# Side-chain changes in a minibinder against a 3-hydroxyacyl-ACP dehydratase

The surface that the binder covered on its target, a 3-hydroxyacyl-ACP dehydratase from Bacteroidota, was a largely hydrophobic patch formed by a helix and a neighbouring strand. Charged and polar residues bordered it, including some at the target's N-terminus. The 63-residue minibinder lay across this surface with its second and third helices.

Target sequence: MKKLFTIESVTATEPGNFRATARLNTTHEVFQGHFPEVPILPGVCSLYLIRICTETILGKKLQYVAVGTCKFSSVVEPLREETLLMNAKTEVQEETNEIKVSAELQYGTHPVLKMQALMKEVGI

Starting binder sequence: GEPYTLEEFRALFQGLLRSGGSREELRELYRELTEAEREVEDPEEKAEIMILQVDIIAAIEER

A model of the two together, with the target as the first chain:
């Protein structure tokens, strides 16, 4: 079964920061054959991608606790390239041990999303 | 029947996780939740639905 994303790379850039590249499988069963021709990446897919890339870099299983600021670009041409680029920062919140993630997604050079969220580690 | 509330969707999802629910069961729950989300206007409720949708996708991808 083909995964929703193919993760091409996840690379630490600075302590707590990372860059990732991935490709979306637009024929995945969650779209039920209805992926739009309009080039906006669905928000749910973006959040899932951010989660799995963060899990990879931190070596932990994670869950979203809250999604805060989320800003979509009004001009997007993502279907021409299909490769997503992520730049992200993570910061452990000392009082709760939750992980604050700030992420920015692009298709090629076109911004798609900026967001902030809180995640927690699962199973500890 | 009546549409599920978000709380009922959470309970159904947790039930599937506990029972080892199949990809097909998870996909159907995802479909129903996505359809229900279309009727929701409250931004905070939409965000909570999106978090649950991500959890269901993750469970599908782990199967």
């Amino acid at each position: 079964m083909k995964k929703l994303f193919t993760i091409e790379s996840v690379t630490a850039t600075e302590p707590g920061n990372f860059r990732a590249t991935a490709r979306l499988n637009t024929t995945h069963e969650v779209f039920q054959g209805h992926f739009p021709e309009v080039p906006i990446l669905p928000g749910v897919c973006s959040l899932y991608l951010i989660r799995i890339c963060t899990e990879t870099i931190l070596g932990k299983k994670l869950q979203y606790v809250a999604v805060g600021t989320c800003k979509f670009s009004s001009v997007v041409e993502p279907l021409r390239e299909e490769t997503l680029l992520m730049n992200a920062k993570t910061e452990v919140q000392e009082e709760t041990n939750e992980i604050k993630v700030s992420a920015e997604l692009q298709y090629g050079t076109h911004p798609v999303l900026k967001m902030q969220a809180l995640m927690k580690e699962v199973g500890i | 029947g009546e549409p599920y509330t978000l709380e009922e969707f959470r309970a159904l999802f947790q039930g599937l996780l506990r029972s080892g629910g199949s990809r097909e069961e998870l996909r159907e729950l995802y479909r129903e939740l996505t359809e229900a989300e279309r009727e929701v206007e409250d931004p905070e409720e939409k965000a909570e639905i999106m978090i649950l949708q991500v959890d269901i996708i993750a469970a599908i991808e782990e199967r």

Helix 3 of the binder set M50, I51, V54, I57 and A58 against the patch, which included target V44, L47, Y48 and Y64, while binder D55, E61 and E62 made polar contacts around it. Helix 2 met target M1, E29, V30 and Q32. All structures and shifts in binding described here were computed, and none was measured. Each design was made from the best one so far, called the incumbent, and compared with it.

## D55->E and I57->R

The model suggested that D55->E with I57->R left affinity for the target far lower than before. In the incumbent, binder D55 formed a salt bridge with target R51, and I57 rested against target L4 and Y48. The variant could not be placed on the target with confidence, so its contacts were unknown. Arginine may have brought a charge into a hydrophobic site, or the longer glutamate may have misaligned the salt bridge, but the two effects could not be separated. Both changes were discarded.

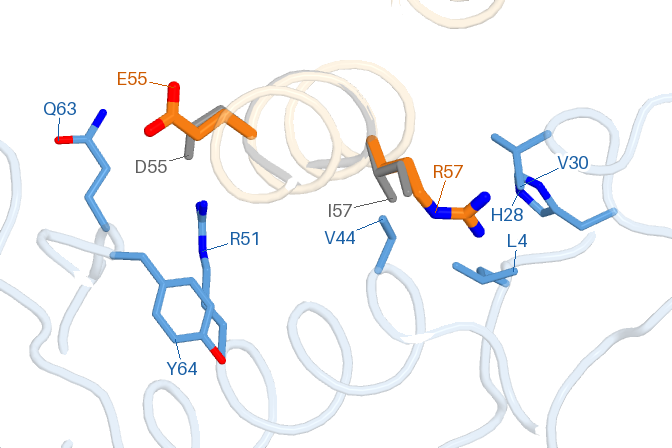
I57->R and D55->E laid onto the earlier design's pose, with old side chains in gray, new ones in orange and target residues, including L4, V44 and R51, in blue. Here and below, any dashes link polar atoms that lie close in one sampled model; some don't hold up in repeat predictions, and the text doesn't count them.

## R38->K

With R38->K, the binder was predicted to bind the target about as strongly as before. Neither arginine nor lysine at this helix 2 position kept a lasting contact with the target, and the positive charge was preserved. Binder E61 gained packing against target H28, to no evident benefit, and the starting design remained the incumbent.

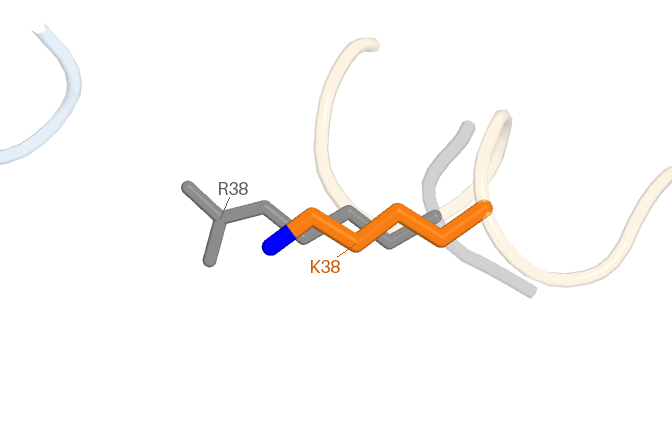
R38->K, with no target residue near enough to be drawn.

## T34->N

Under T34->N, modelled binding was essentially unaffected. One small polar side chain replaced another on helix 2, and neither engaged the target consistently. A salt bridge appeared between binder R27 and target E29 without improving the result, and the change was not kept.

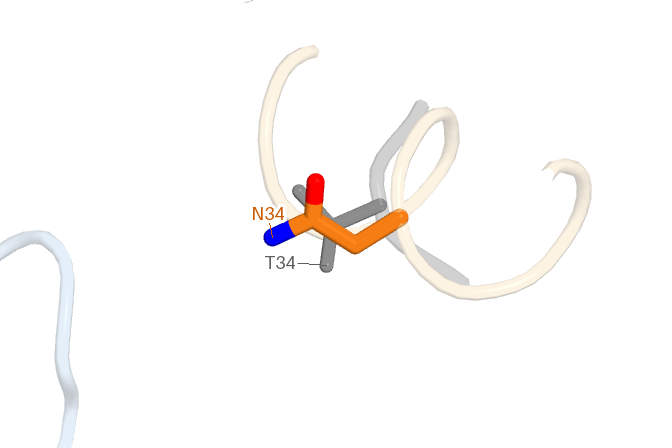
T34->N, with no target residue within drawing distance.

## E62->R

The model suggested that E62->R left affinity about where it was. Binder E62 had formed a salt bridge with target K61, whereas the arginine lay near the like charge of target R51. That the reversal cost so little suggested a solvent-exposed position, where water would screen both attraction and repulsion. The incumbent kept E62.

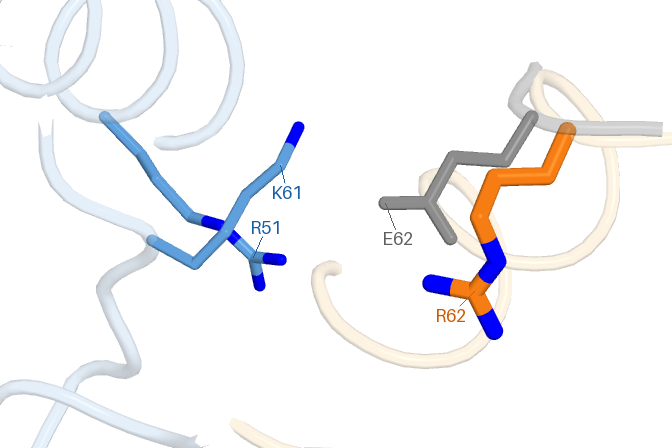
E62->R beside target R51 and K61.

## E61->D

A binder carrying E61->D was expected to hold the target about as strongly as the incumbent. Binder E61 had packed against target K3, L4 and Y48, and had hydrogen-bonded to H28, to the backbone of L4 and, through its own backbone, to K3. The shorter aspartate kept the bonds to L4 and H28 and added one to Y48, although it packed only against K3. Binder I60 also came against target E29. Either carboxylate apparently suited this cluster of hydrogen-bond donors, and E61 was retained.

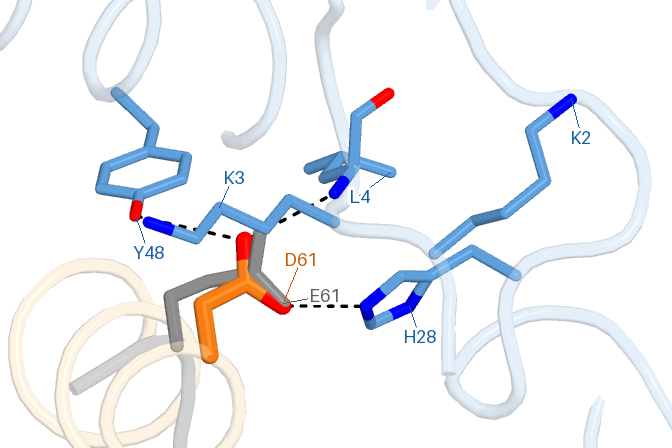
E61->D among target K2, K3, L4, H28 and Y48.

## T34->H and Q53->E

Under T34->H with Q53->E, predicted binding was much the same. The histidine reached target F35, where threonine had had no stable partner, and binder R31 gained packing and a hydrogen bond with the target's own H34. Binder E53 lay against target V44 as the similarly shaped glutamine had. The added contacts brought no net gain, and neither change was carried forward.

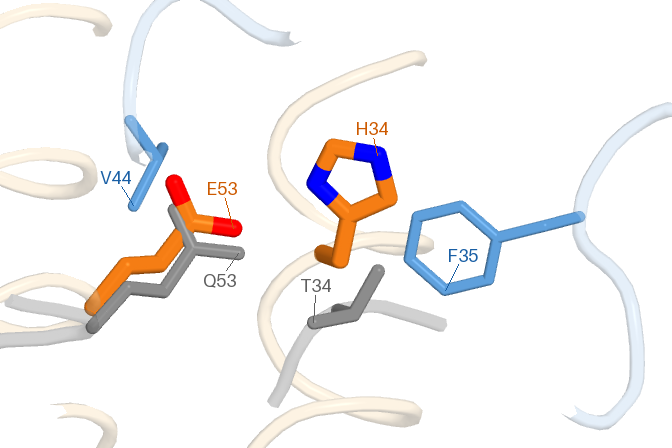
Q53->E and T34->H with target F35 and V44.

## V54->I and E61->Q

The model suggested that V54->I with E61->Q left affinity lower than before. Binder V54 had sat among target V44, L47, Y48 and Y64, and isoleucine kept all of these but V44. Binder Q61 still hydrogen-bonded to target H28 and the L4 backbone and touched Y48, but it lost K3 and the packing against L4. On helix 2, R27 gained a salt bridge with target E29, while packing against target M1, V30 and Q32 disappeared. Extra bulk at the centre may have shifted the binder, or the neutral amide may have made weaker hydrogen bonds than the carboxylate. Neither change was tested alone, and both were dropped.

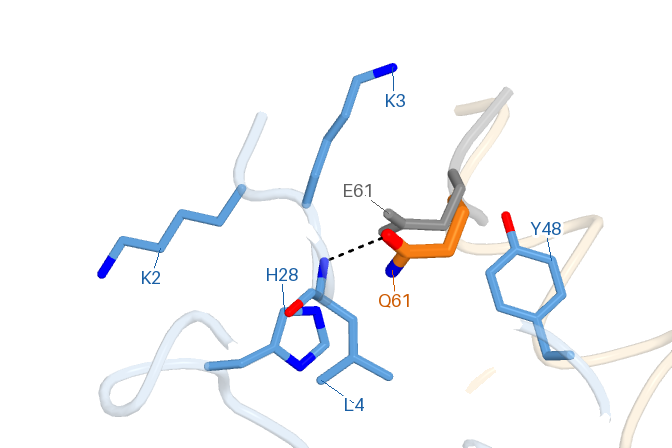
E61->Q among target K2, K3, L4, H28 and Y48.

## R23->Y and E61->W

With R23->Y and E61->W, the binder was predicted to bind less strongly. Binder Y23 still touched target M1 but could not replace arginine's salt bridge with target E29. Binder W61 packed against target L4, H28, C45 and Y48 and made none of glutamate's hydrogen bonds. Nearby, binder I60 reached target M1, and E62 bonded to target Y48 and R51, but helix 2 lost packing against target E29, V30 and Q32. Aromatic bulk seemed a poor exchange for polar bonds at one or both sites, and the incumbent stood.

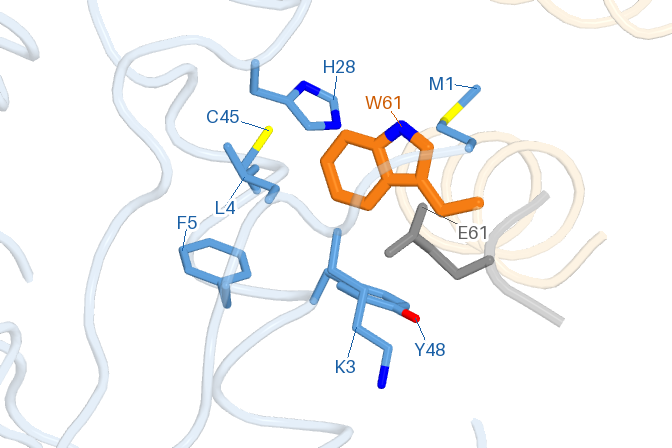
E61->W with target residues including L4, H28, C45 and Y48.

## Y30->P

Under Y30->P, computed binding was worse. Binder Y30 had leaned on target V30, whereas proline found no lasting partner, and the adjacent R31 lost target Q32. New contacts from binder R27 to target E29 and from I57 to target C45 did not compensate. Proline removed the aromatic surface and, lacking a backbone amide hydrogen, probably disturbed helix 2 as well. The change was rejected.

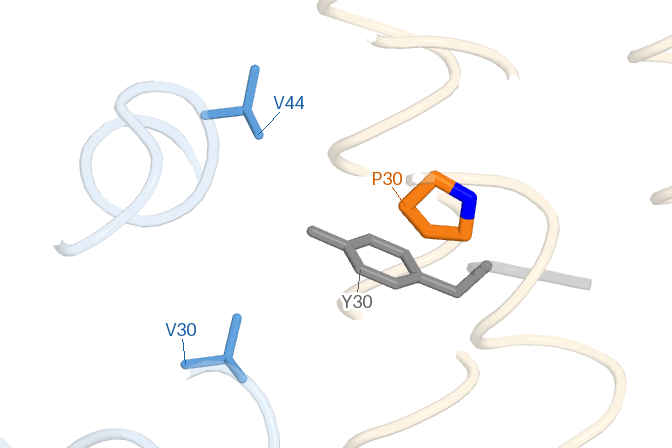
Y30->P near target V30 and V44.

## I51->A

The model suggested that I51->A lowered affinity for the target. Binder I51 had spanned Y64, A66 and V67 on the target's strand, but alanine reached only Y64. Binder A47 and M50 took up contact with target V67, while M50 lost target V44 and helix 2 lost packing against target V30 and Q32. A methyl group was probably too small to cover the strand, leaving the binder to settle less favourably. I51 was kept.

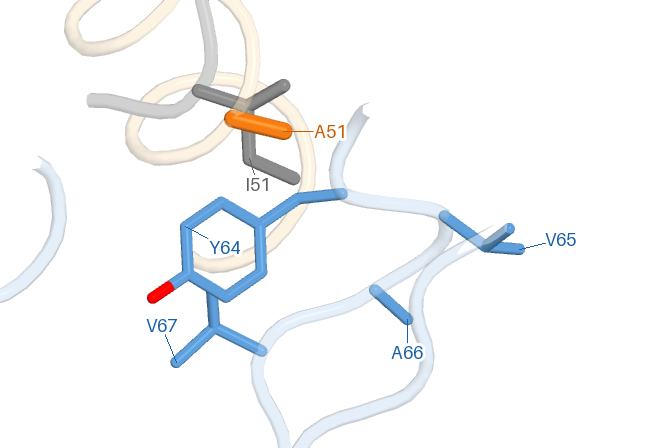
I51->A against target Y64, V65, A66 and V67.

## I51->W and I60->R

Once changed by I51->W and I60->R, the binder was expected to bind the target less strongly. Tryptophan kept isoleucine's partners and added target V65. Binder I60 had only grazed target E29 and V30, and arginine there formed a salt bridge with E29. Binder I57 also reached target C45. However, binder Y30 moved from target V30 to V44, and R27 and R31 lost their packing against target E29 and Q32. One or both larger side chains may have gained local contacts at the expense of the fit of helix 2. Neither was adopted.

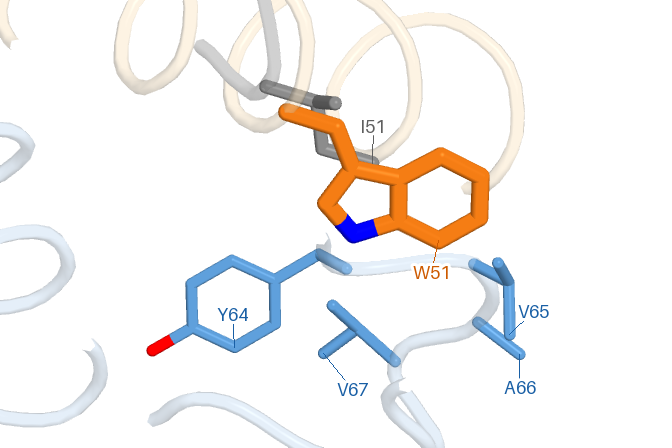
I51->W against target Y64, V65, A66 and V67.

## Y4->R and Y30->F

Under Y4->R with Y30->F, predicted binding was better. Binder position 4 lay in a loop and held no consistent target contact with either side chain. Binder F30 packed against target V30 as tyrosine had, and R31 shifted from target Q32 to H34. Removing the hydroxyl may have suited the ring to its hydrophobic surroundings, but the contacts alone did not explain the gain, and an indirect effect of R4 could not be excluded. This design became the incumbent, carrying both changes forward.

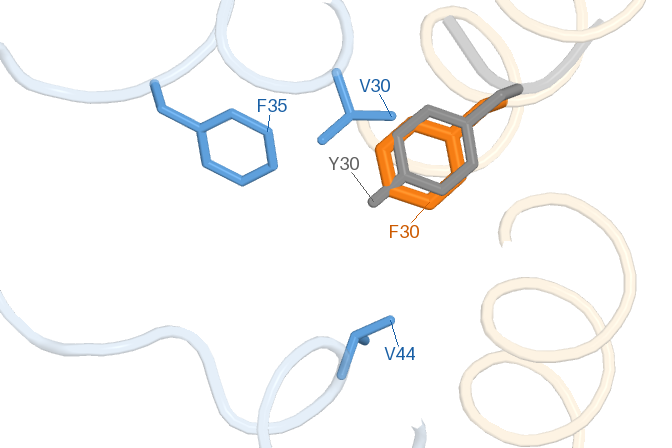
Y30->F with target V30, F35 and V44.

## E62->A

The model suggested that E62->A left affinity close to that of the new incumbent. Alanine gave up the salt bridge with target K61 and made no stable contact in its place, and binder R31 lost target H34. Like the earlier charge reversal, this result implied that the bridge contributed little. The change was not kept.

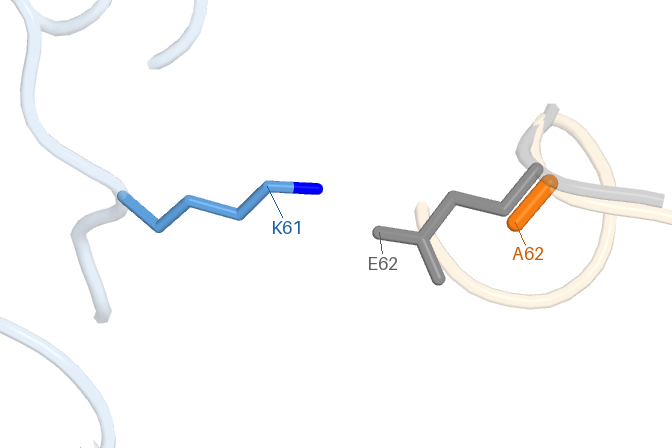
E62->A beside target K61.

## Q53->E

With Q53->E alone, the binder was predicted to bind about as strongly as the incumbent. Glutamate lay against target V44 just as glutamine had, although binder R31 lost its packing against target H34. The V44 contact probably depended on the carbon chain common to both residues more than on the terminal group. Q53 stayed in place.

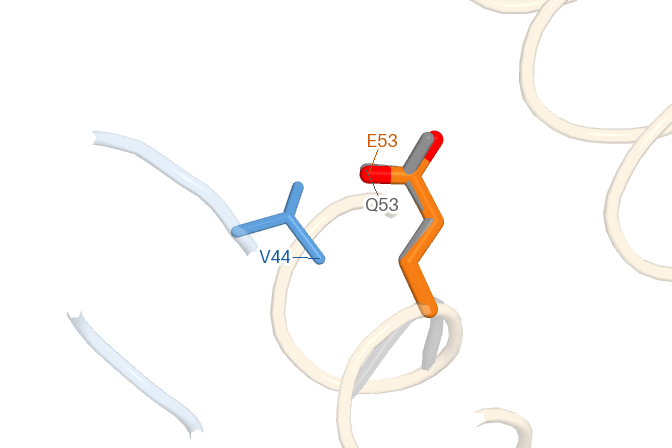
Q53->E beside target V44.

## R27->M

Under R27->M, modelled binding was better. Binder R27 had packed against target E29 alone, whereas methionine covered both E29 and V30. One helical turn away, binder R31 left target H34 and hydrogen-bonded to the backbone of target E29 and Q32. A flexible, nonpolar side chain plausibly fitted the valine and the glutamate's carbon chain more closely, letting R31 settle against the backbone. The salt bridge that R27 sometimes made with E29 had not appeared as a gain in any improved design. M27 joined R4 and F30 in the new incumbent.

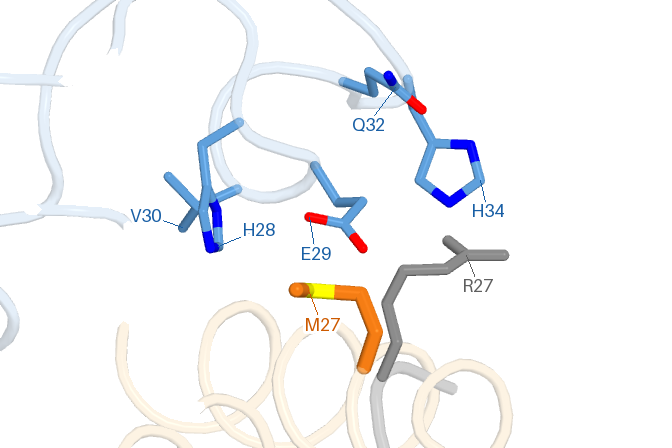
R27->M with target H28, E29, V30, Q32 and H34.

## T34->N alongside R4, M27 and F30

The model suggested that T34->N, made on this incumbent, left affinity about where it was. As before, neither threonine nor asparagine held a contact with the target. Binder V54 lost its packing against target V44 at no clear cost, which suggested that the same loss under V54->I did not by itself explain that design's result. The change was not adopted.

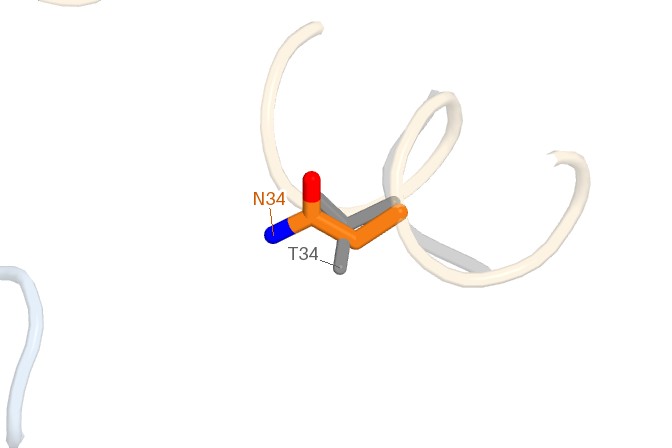
T34->N, with no target residue close enough to appear.

## The resulting design and what the predictions favoured

The best design overall carried Y4->R, R27->M and Y30->F, and its predicted binding was far better than that of the starting design.

Final binder sequence: GEPRTLEEFRALFQGLLRSGGSREELMELFRELTEAEREVEDPEEKAEIMILQVDIIAAIEER

Its interface was modelled with confidence. Helix 3 kept its original sequence, while on helix 2, M27 covered target E29 and V30, and F30 now rested against target V44.

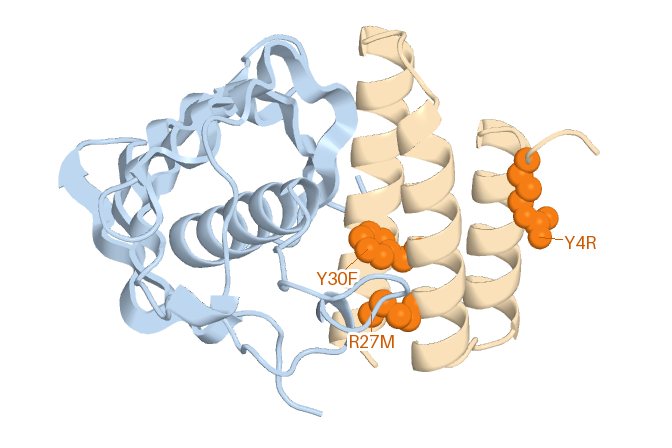
The whole final complex, with the target in pale blue, the binder in pale orange and the side chains from Y4->R, R27->M and Y30->F as orange spheres.

At the centre of this surface, the predictions favoured retaining the aliphatic face of helix 3, with I51 across target Y64, A66 and V67, and V54 among target V44, L47, Y48 and Y64, flanked by binder M50, I57 and A58. Around it, they favoured glutamate or aspartate at binder position 61, bonding to target H28 and the L4 backbone. The best design also kept salt bridges from binder D55 to target R51 and from R23 to target E29, although neither was tested alone. On helix 2, the predictions preferred a flexible hydrophobic residue, methionine, at position 27, with R31 reaching the target's backbone. They also favoured an aromatic ring at position 30, where phenylalanine was tried only together with R4. Binder positions 34, 38, 53 and 62 tolerated the substitutions tried.

The clearest things to avoid, according to the predictions, were proline at binder position 30 and truncation to alanine at 51. Paired changes added warnings that could not be assigned to single residues: above all E55 with R57, but also I54 with Q61, Y23 with W61, and W51 with R60. Additional local contacts did not guarantee better predicted binding, particularly when helix 2 lost its packing against target V30.